A tryptophan lies right beside the two cysteines that thioredoxins use to exchange disulfides with other proteins, and its broad aromatic ring was the most distinctive feature of our site. The target was a thioredoxin from Clostridium, and the binder was a nanobody of 121 residues. The structures were all predicted, and every verdict on binding came from evaluating their interfaces, with nothing measured in a lab.

Target sequence: MIHLEEKDFDNEVRNYDGVVLIDFWATWCAPCKMIAPIVEALSKEITEVKFAKVDVDKNPAIANEFKIASIPTLKIFKAGEVVDTLVGFRPKEEIEALIRKHL

Starting nanobody: QVQLVESGGGLVQAGGSLRLSCTASGYTFSIEPMAWYRQAPGKERELVAAITRGMDTKYADSVKGRFTISRDNTKNTVSLQMDSLKPEDTAVYYCNAAVLDDPYFAMILFWGQGTQVTVSS

Co-folded model of the target and the binder:
Amino acid sequence: MIHLEEKDFDNEVRNYDGVVLIDFWATWCAPCKMIAPIVEALSKEITEVKFAKVDVDKNPAIANEFKIASIPTLKIFKAGEVVDTLVGFRPKEEIEALIRKHL
Amino acid sequence: QVQLVESGGGLVQAGGSLRLSCTASGYTFSIEPMAWYRQAPGKERELVAAITRGMDTKYADSVKGRFTISRDNTKNTVSLQMDSLKPEDTAVYYCNAAVLDDPYFAMILFWGQGTQVTVSS
């Protein structure tokens, strides 16, 4: 699990040819804390995907660029482009199915 | 729908004080947290201070000891007392609040329109 900052975002996401799942979250966000262990478990099960987190309080420029209006938000990137978005708490099976759709 | 109304900005000399206020209206049952952000010309928006409904606080390092965030849960008002102001504190200050969204179980972010604070040397 990679904790992204603005300095890392280009190399880890924009210039990365593979699939990235980004979890947009904040420390005060209770539903973000509920989804976190699900995403962590998936990160150990789906090794062909890069899993990352962006704290929207520490990275407002990234949050603004991707128009994060609610959290948690999961965004799936492929070859540097957003290919899917999930908003809010979702069960593991729904998140996994969405990820595998882009593999 | 939540609406945020800010007040209290203005022009002040270095070393002076201002108090910002922001009141949330509309659907306010689940507001958590409330916060102040600021954006100076040519810079990115940054967190200044945040406060939970339970009164836990967080401050940016640059304002610790000078700014105090407080909250009135009965009025859904957040205030920022700004003391020992410096020219570097000049910015537009934005009120921010998060509200639990049903049915997606997400926190929706709401922003005020901003209030200008100008600190002259």

Residues were numbered sequentially along each chain, without an antibody numbering scheme. Every swap was in the binder, most of them in the variable loops CDR1, CDR2 and CDR3. Each variant was built on the running best and compared with it. We began with a nanobody that the predictions could not place reliably on the target.

## Variant 1: P33W+M107I

The first variant replaced Pro33 in CDR1 with tryptophan and Met107 in CDR3 with isoleucine. Neither original residue had a known partner. Predicted binding stayed about level, and the nanobody still had no dependable position, so the start remained the running best.

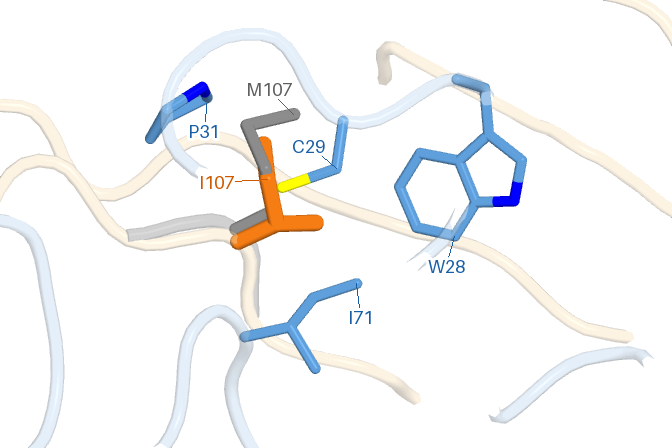
M107I is shown near the target's Trp28, Cys29, Pro31 and Ile71, with the old side chain gray, the new one orange and target residues blue. In every panel, a dashed line is a polar contact in that particular model; some don't hold up in repeat predictions, and the text doesn't count them.

## Variant 2: A98L+A106Y

Next, two CDR3 alanines, neither with established contacts, became the much larger leucine and tyrosine. The modelled interaction hardly changed. The extra nonpolar surface did not settle where the nanobody sat, and both alanines stayed.

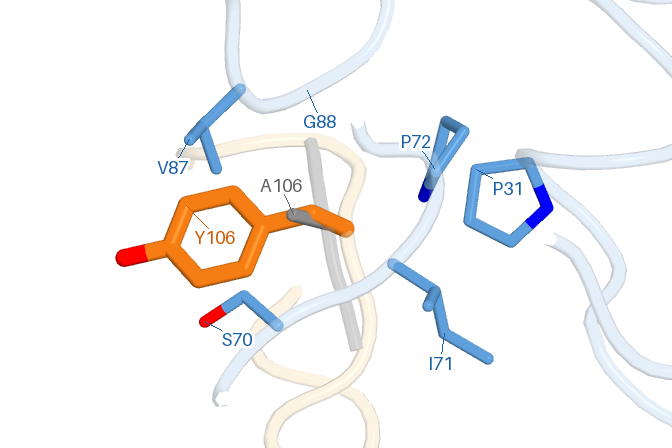
A106Y is shown with target residues including Pro31, Ile71, Pro72 and Gly88.

## Variant 3: F105D+A106Y

Here tyrosine at 106 came with an aspartate in place of Phe105, whose surroundings were equally uncertain. The pair was predicted to impair binding and was dropped. Trading an aromatic ring for a charge may have been costly, but without a trustworthy complex that was a guess.

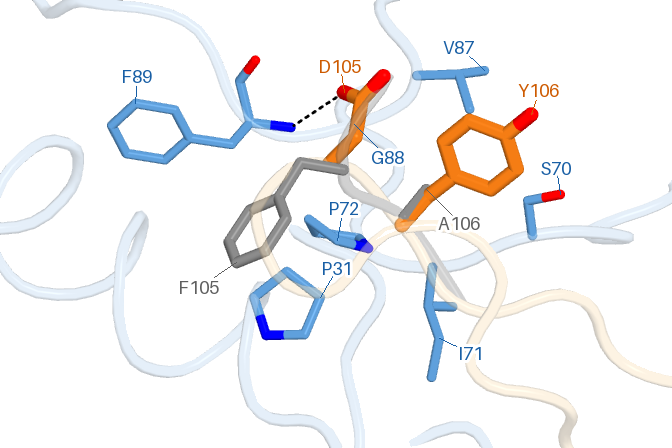
F105D and A106Y appear near the target's Pro31, Ile71, Pro72 and Phe89.

## Variant 4: I108T

Ile108 in CDR3, with no assignable partner, became threonine, which is also branched but carries a hydroxyl. This variant performed much like the start in silico and was set aside. Its placement remained too uncertain to interpret.

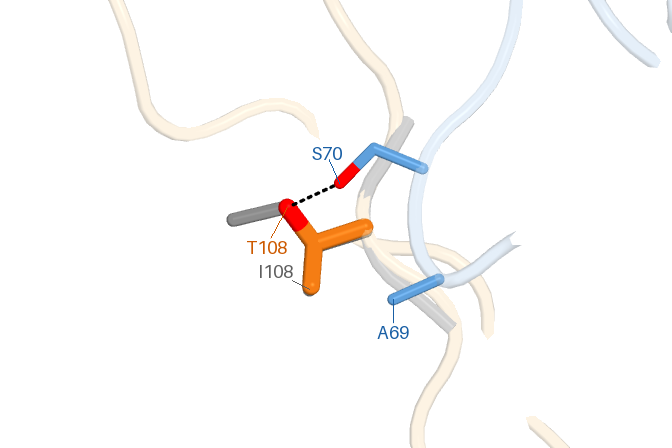
I108T is drawn beside the target's Ala69 and Ser70.

## Variant 5: Y104V+A106Y

These swaps removed a tyrosine at 104 and added one at 106, two CDR3 positions still lacking defined contacts. The modelled interaction got weaker, so we kept the start. No credible arrangement emerged to explain the loss or to assign it to either swap.

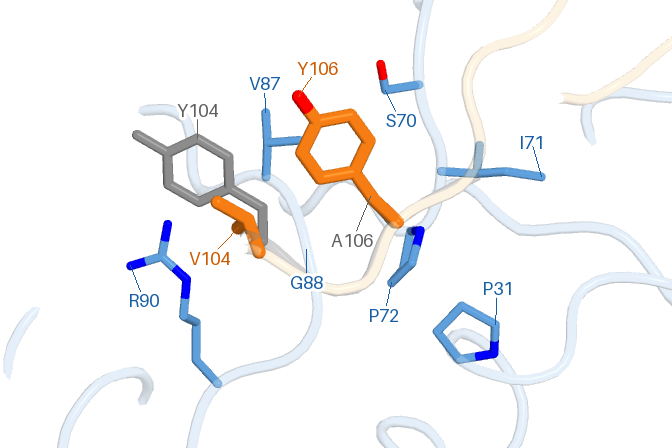
Y104V and A106Y are shown with target residues including Pro31, Pro72, Gly88 and Arg90.

## Variant 6: E32G

Glu32 in CDR1, which had no known contact, lost its whole side chain. Predicted binding was essentially unmoved. Removing a charge and loosening the backbone left the nanobody's position unresolved, and the glutamate stayed.

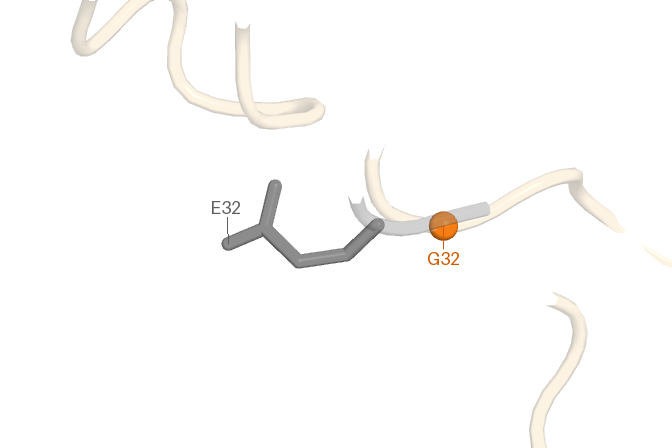
E32G is shown with no target residue near enough to draw.

## Variant 7: E32S+L109V

The same glutamate now became serine, while Leu109 in CDR3, also without a settled partner, shrank to valine. This variant underperformed in silico and was discarded. Since glycine at 32 had been harmless, suspicion leaned toward the valine, though there was no reliable structure to check.

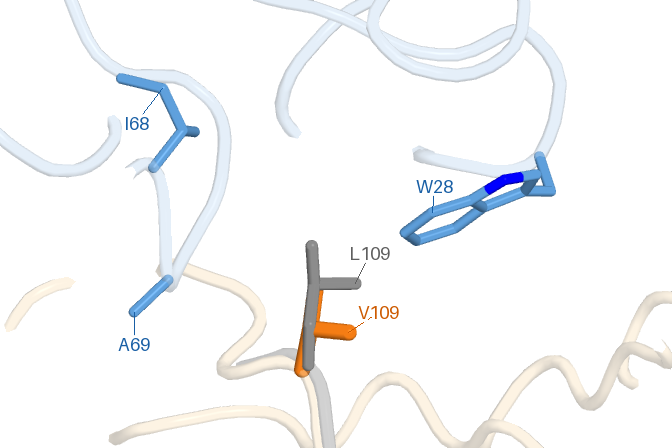
L109V appears near the target's Trp28, Ile68 and Ala69.

## Variant 8: F105L

Phe105, its contacts still undefined, became leucine, which is hydrophobic but smaller. The swap was predicted neither to help nor to hurt appreciably. The complex stayed uncertain, and the start remained the running best.

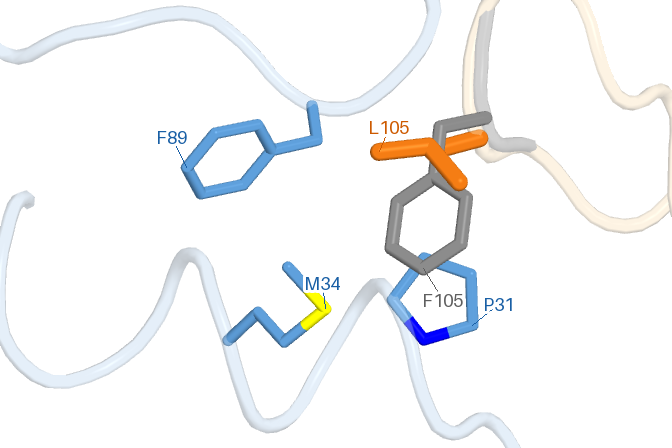
F105L is shown with the target's Pro31, Met34 and Phe89.

## Variant 9: P33K+M107F

We returned to Pro33 and Met107, neither yet tied to any target residue, this time with lysine and phenylalanine. The modelled interaction got far stronger, and the variant became the running best.

Now there was an interface to read. The binder's Lys33 lay against the target's Trp28 and formed a salt bridge with its Asp57. The binder's Phe107 rested on the target's Trp28, Cys29 and Pro31, and made a backbone-to-backbone hydrogen bond with Ile71.

Lysine plausibly suited this spot because its hydrocarbon stem can cover a ring while its charged tip reaches an acid. Phenylalanine offered a flat face to a nonpolar patch. Tryptophan and isoleucine at these positions had achieved nothing comparable, but the two new swaps arrived together and shared the credit.

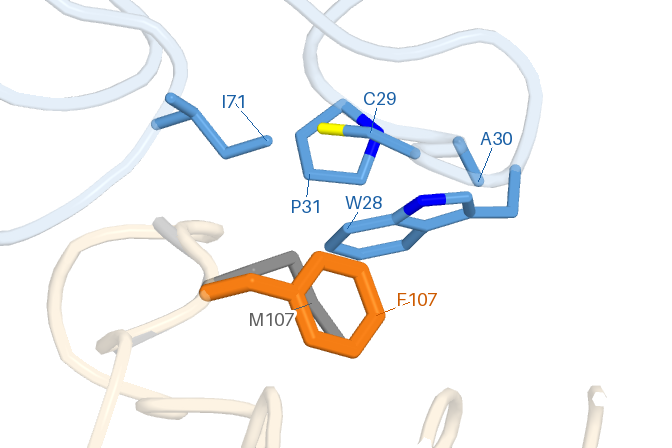
M107F is drawn among the target's Trp28, Cys29, Ala30, Pro31 and Ile71.

## Variant 10: A106G

The binder's Ala106 only grazed the target's Pro31, Ile71, Pro72 and Gly88. With glycine in its place, predicted binding held about steady. Gly106 still brushed Pro31, Ile71 and Pro72, while the neighboring binder residue Phe105 gained contact with the target's Pro31 and Met34. The methyl group seemed to contribute little here, and the running best was unchanged.

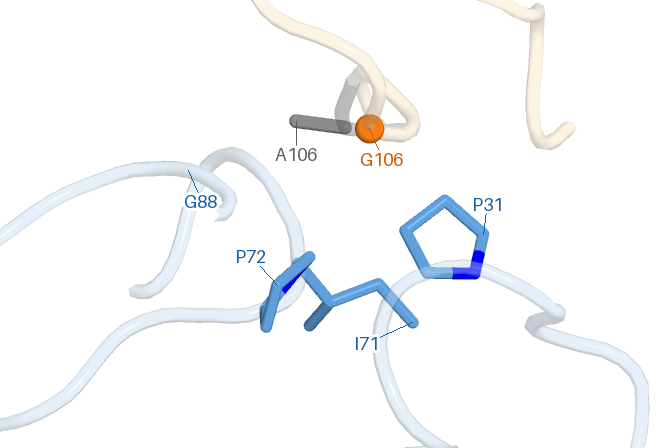
A106G is shown beside the target's Pro31, Ile71, Pro72 and Gly88.

## Variant 11: L109Q

The binder's Leu109, swapped here for glutamine, had both leaned on the target's Ala69 and hydrogen-bonded to it through the backbone. The swap was predicted to diminish binding sharply, and leucine stayed.

Gln109 kept the hydrogen bond but lost the packing. New contacts from the binder's Phe105 to the target's Pro31, Met34 and Phe89 did not compensate. A polar amide was probably a poor substitute for leucine's nonpolar surface, even with the backbone still paired.

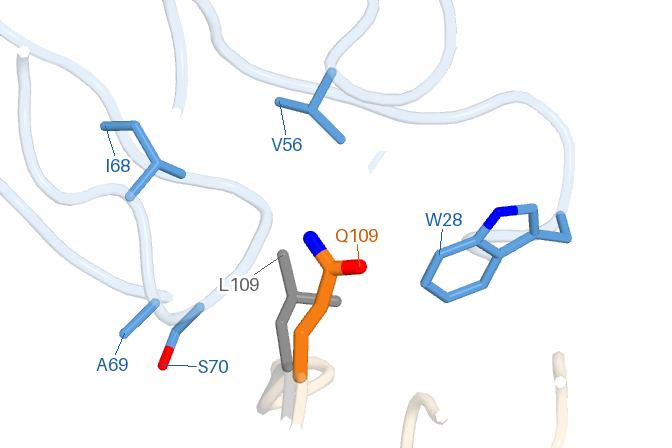
L109Q appears with the target's Trp28, Val56, Ile68, Ala69 and Ser70.

## Variant 12: Y104H

Tyr104 in CDR3 made only glancing contact with the target's Phe89 and was swapped for histidine. This variant outperformed the running best in silico and replaced it.

His104 formed a backbone hydrogen bond with Phe89, and the binder's Phe105 settled against the target's Pro31 and Phe89. Because the new bond involved main-chain atoms, histidine may have helped indirectly, by changing how the loop lay.

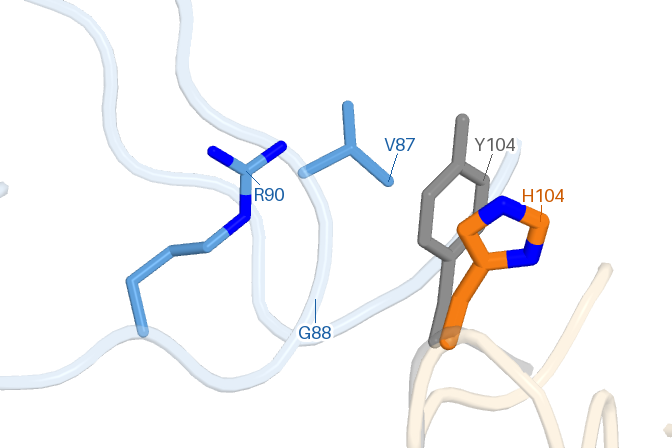
Y104H is shown near the target's Val87, Gly88 and Arg90.

## Variant 13: F105L

The binder's Phe105 now touched the target's Pro31, Met34 and Phe89, and shared a backbone hydrogen bond with Phe89. Swapping it for leucine was predicted to improve binding, and the swap was carried forward.

Leu105 gave up Met34 but kept the other contacts, including the hydrogen bond. Perhaps it fitted this version of the loop more comfortably, although the contacts alone did not explain the gain. The same swap had made no difference in the poorly placed starting design, so its value depended on context.

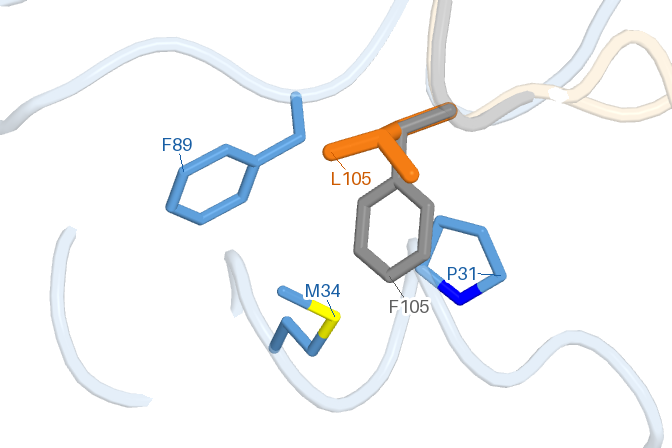
F105L is drawn against the target's Pro31, Met34 and Phe89.

## Variant 14: H104I+A106G

In the running best, His104 only skimmed the target's Gly88 and Phe89, and Ala106 lightly met Pro31, Ile71, Pro72 and Gly88. With isoleucine and glycine in their places, the modelled interaction got much weaker. Neither swap was kept.

Ile104 pressed against the target's Phe89, Gly106 remained a marginal contact, and the binder's Leu109 reached the target's Ile71. However, the binder's Leu105 lost its packing with Pro31 and Phe89. Glycine alone had been tolerated in an earlier design, so the combination may have unseated this part of the loop.

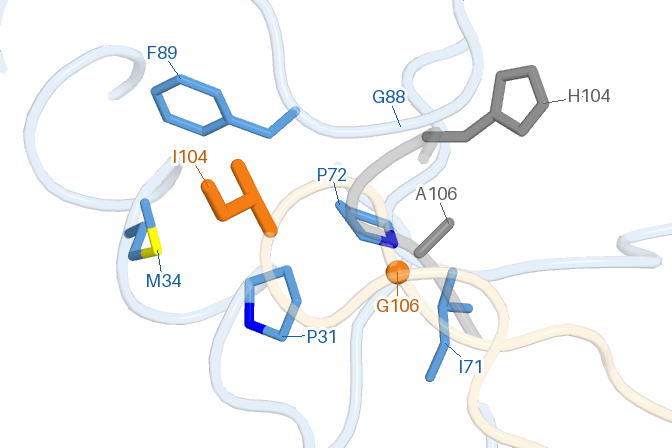
H104I and A106G are shown with target residues including Pro31, Ile71, Pro72 and Phe89.

## Variant 15: A106L+L109V

This variant enlarged the lightly engaged Ala106 to leucine and shortened Leu109 to valine. Leu109 had been resting on the target's Trp28 and Ala69, with its backbone bonded to Ala69. The pair underperformed by a wide margin in silico and was dropped.

Leu106 made contact with the target's Gly88. Val109 retained both interactions with Ala69 but no longer reached Trp28. That lost reach was a plausible cause, consistent with the other replacements at 109, though crowding at 106 could also have contributed.

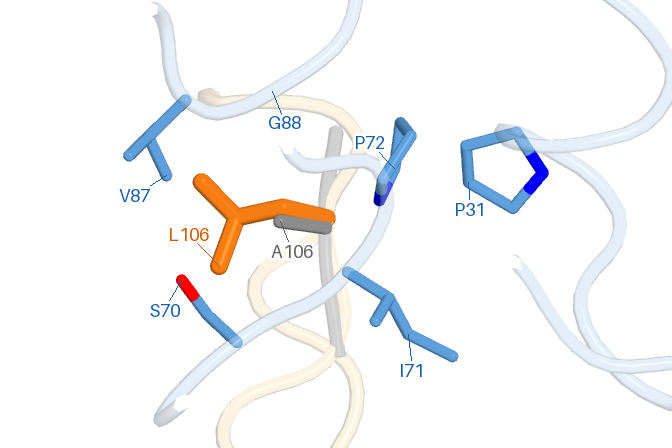
A106L appears among target residues including Pro31, Ile71, Pro72 and Gly88.

## Variant 16: P103E

Pro103 in CDR3 had no lasting contact with the target and was swapped for glutamate. Predicted binding came out about the same, so proline stayed. Glu103 found no partner either. Elsewhere, the binder's framework residue Arg45 gained contact with the target's Pro60 while Leu105 lost contact with Pro31, shifts that may have offset each other.

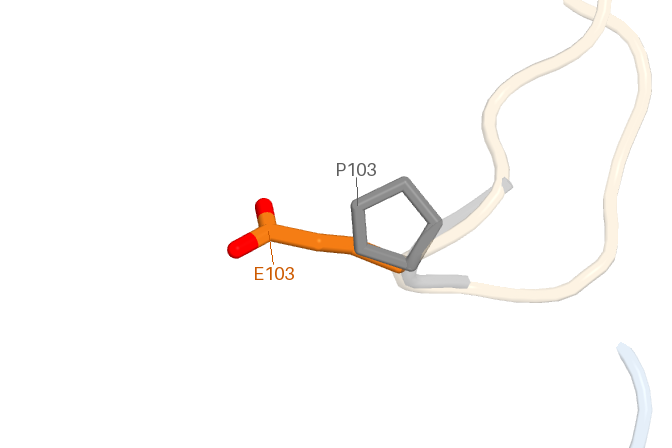
P103E is shown with no target residue within drawing range.

## Variant 17: F107Y

The binder's Phe107 covered the target's Trp28, Cys29 and Pro31 and was hydrogen-bonded to the backbone of Ile71. Turning it into tyrosine left the modelled interaction practically unchanged. Tyr107 reproduced all those contacts, suggesting that the ring did the work and the hydroxyl was merely tolerated. Phenylalanine was retained.

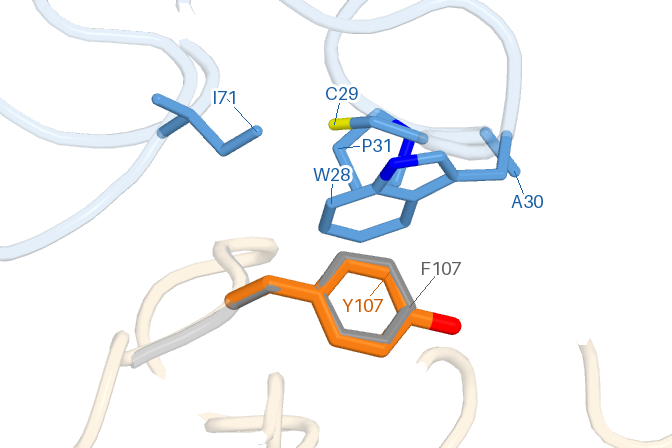
F107Y is drawn with the target's Trp28, Cys29, Ala30, Pro31 and Ile71.

## Variant 18: F29E+T52L

The binder's Phe29 in CDR1, which had no consistent target contact, became glutamate. Thr52 in CDR2, which just brushed the target's Trp28, became leucine. Together they were predicted to boost binding, giving a new running best.

Glu29 stayed out of steady contact, whereas Leu52 packed against Trp28. A longer, nonpolar side chain covering more of the tryptophan was the likelier explanation, but neither swap was tested alone.

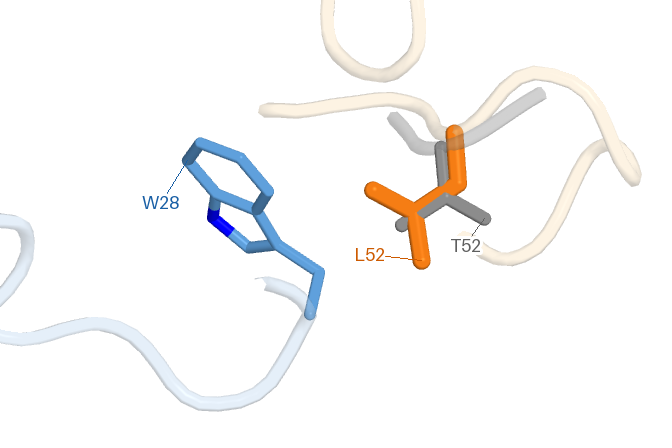
T52L is shown next to the target's Trp28.

## Variant 19: H104I+L105F

Here His104 became isoleucine and Leu105 reverted to phenylalanine. The histidine had only a faint touch on the target's Gly88 and Phe89, while the leucine lay against Pro31 and Phe89, backbone-bonded to the latter. The variant roughly matched the running best in silico and was not adopted.

Ile104 made a backbone hydrogen bond with Phe89, and Phe105 kept leucine's contacts while adding the target's Met34. Isoleucine at 104 was therefore tolerable in this company, unlike in its pairing with Gly106, which suggested that these neighbors acted as a unit.

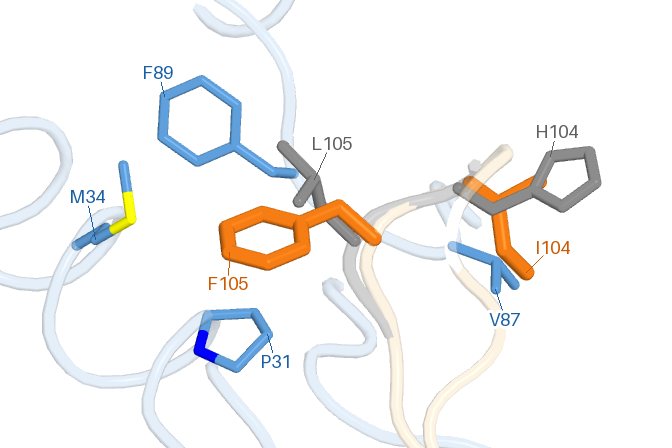
H104I and L105F appear with the target's Pro31, Met34, Val87 and Phe89.

## What the predictions favored

The best design overall was variant 18, carrying F29E+P33K+T52L+Y104H+F105L+M107F. It far outperformed the start in silico, and its interface was predicted with confidence.

Final nanobody: QVQLVESGGGLVQAGGSLRLSCTASGYTESIEKMAWYRQAPGKERELVAAILRGMDTKYADSVKGRFTISRDNTKNTVSLQMDSLKPEDTAVYYCNAAVLDDPHLAFILFWGQGTQVTVSS

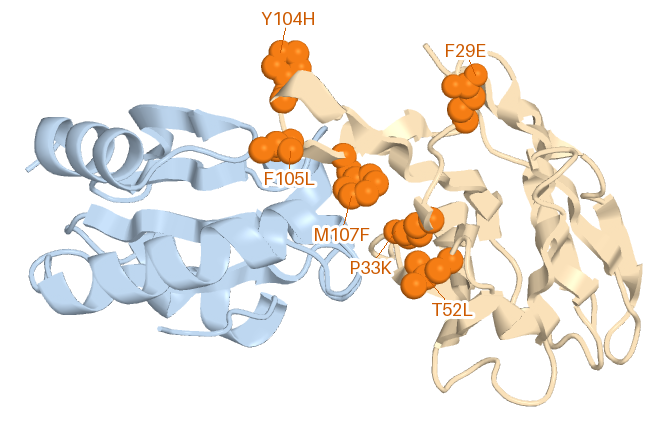
The whole final complex is shown with the target pale blue, the binder pale orange and the side chains that differ from the start as orange spheres.

Above all, the predictions favored surrounding the target's Trp28, which the binder did with Lys33, Leu52, Ala98 and Phe107. The pattern was a long, positive side chain at 33 that also reached the target's Asp57, a nonpolar one at 52, and an aromatic ring at 107 that extended over Cys29 and Pro31. Phenylalanine and tyrosine served about equally there.

They also favored a CDR3 that paired its backbone with the target's, linking binder positions 105, 107 and 109 to Phe89, Ile71 and Ala69 respectively. Each carried a hydrophobic side chain. Leucine edged out phenylalanine at 105 alongside His104, and no replacement tried at 109 matched leucine. The framework helped too, with Tyr37 hydrogen-bonding to the target's Asp57 and touching Pro60. The binder's Glu44 met the target's Ala61 but sat near the like-charged Glu6, a possible liability that was never tested.

The clearest thing to avoid was a polar side chain at 109. Shortening that residue, enlarging 106, or combining Ile104 with Gly106 also went with weaker predicted binding, though only in paired swaps. Across these models, the target favored nonpolar cover for its tryptophan, a positive charge for its aspartate, and a loop laid closely along its exposed backbone.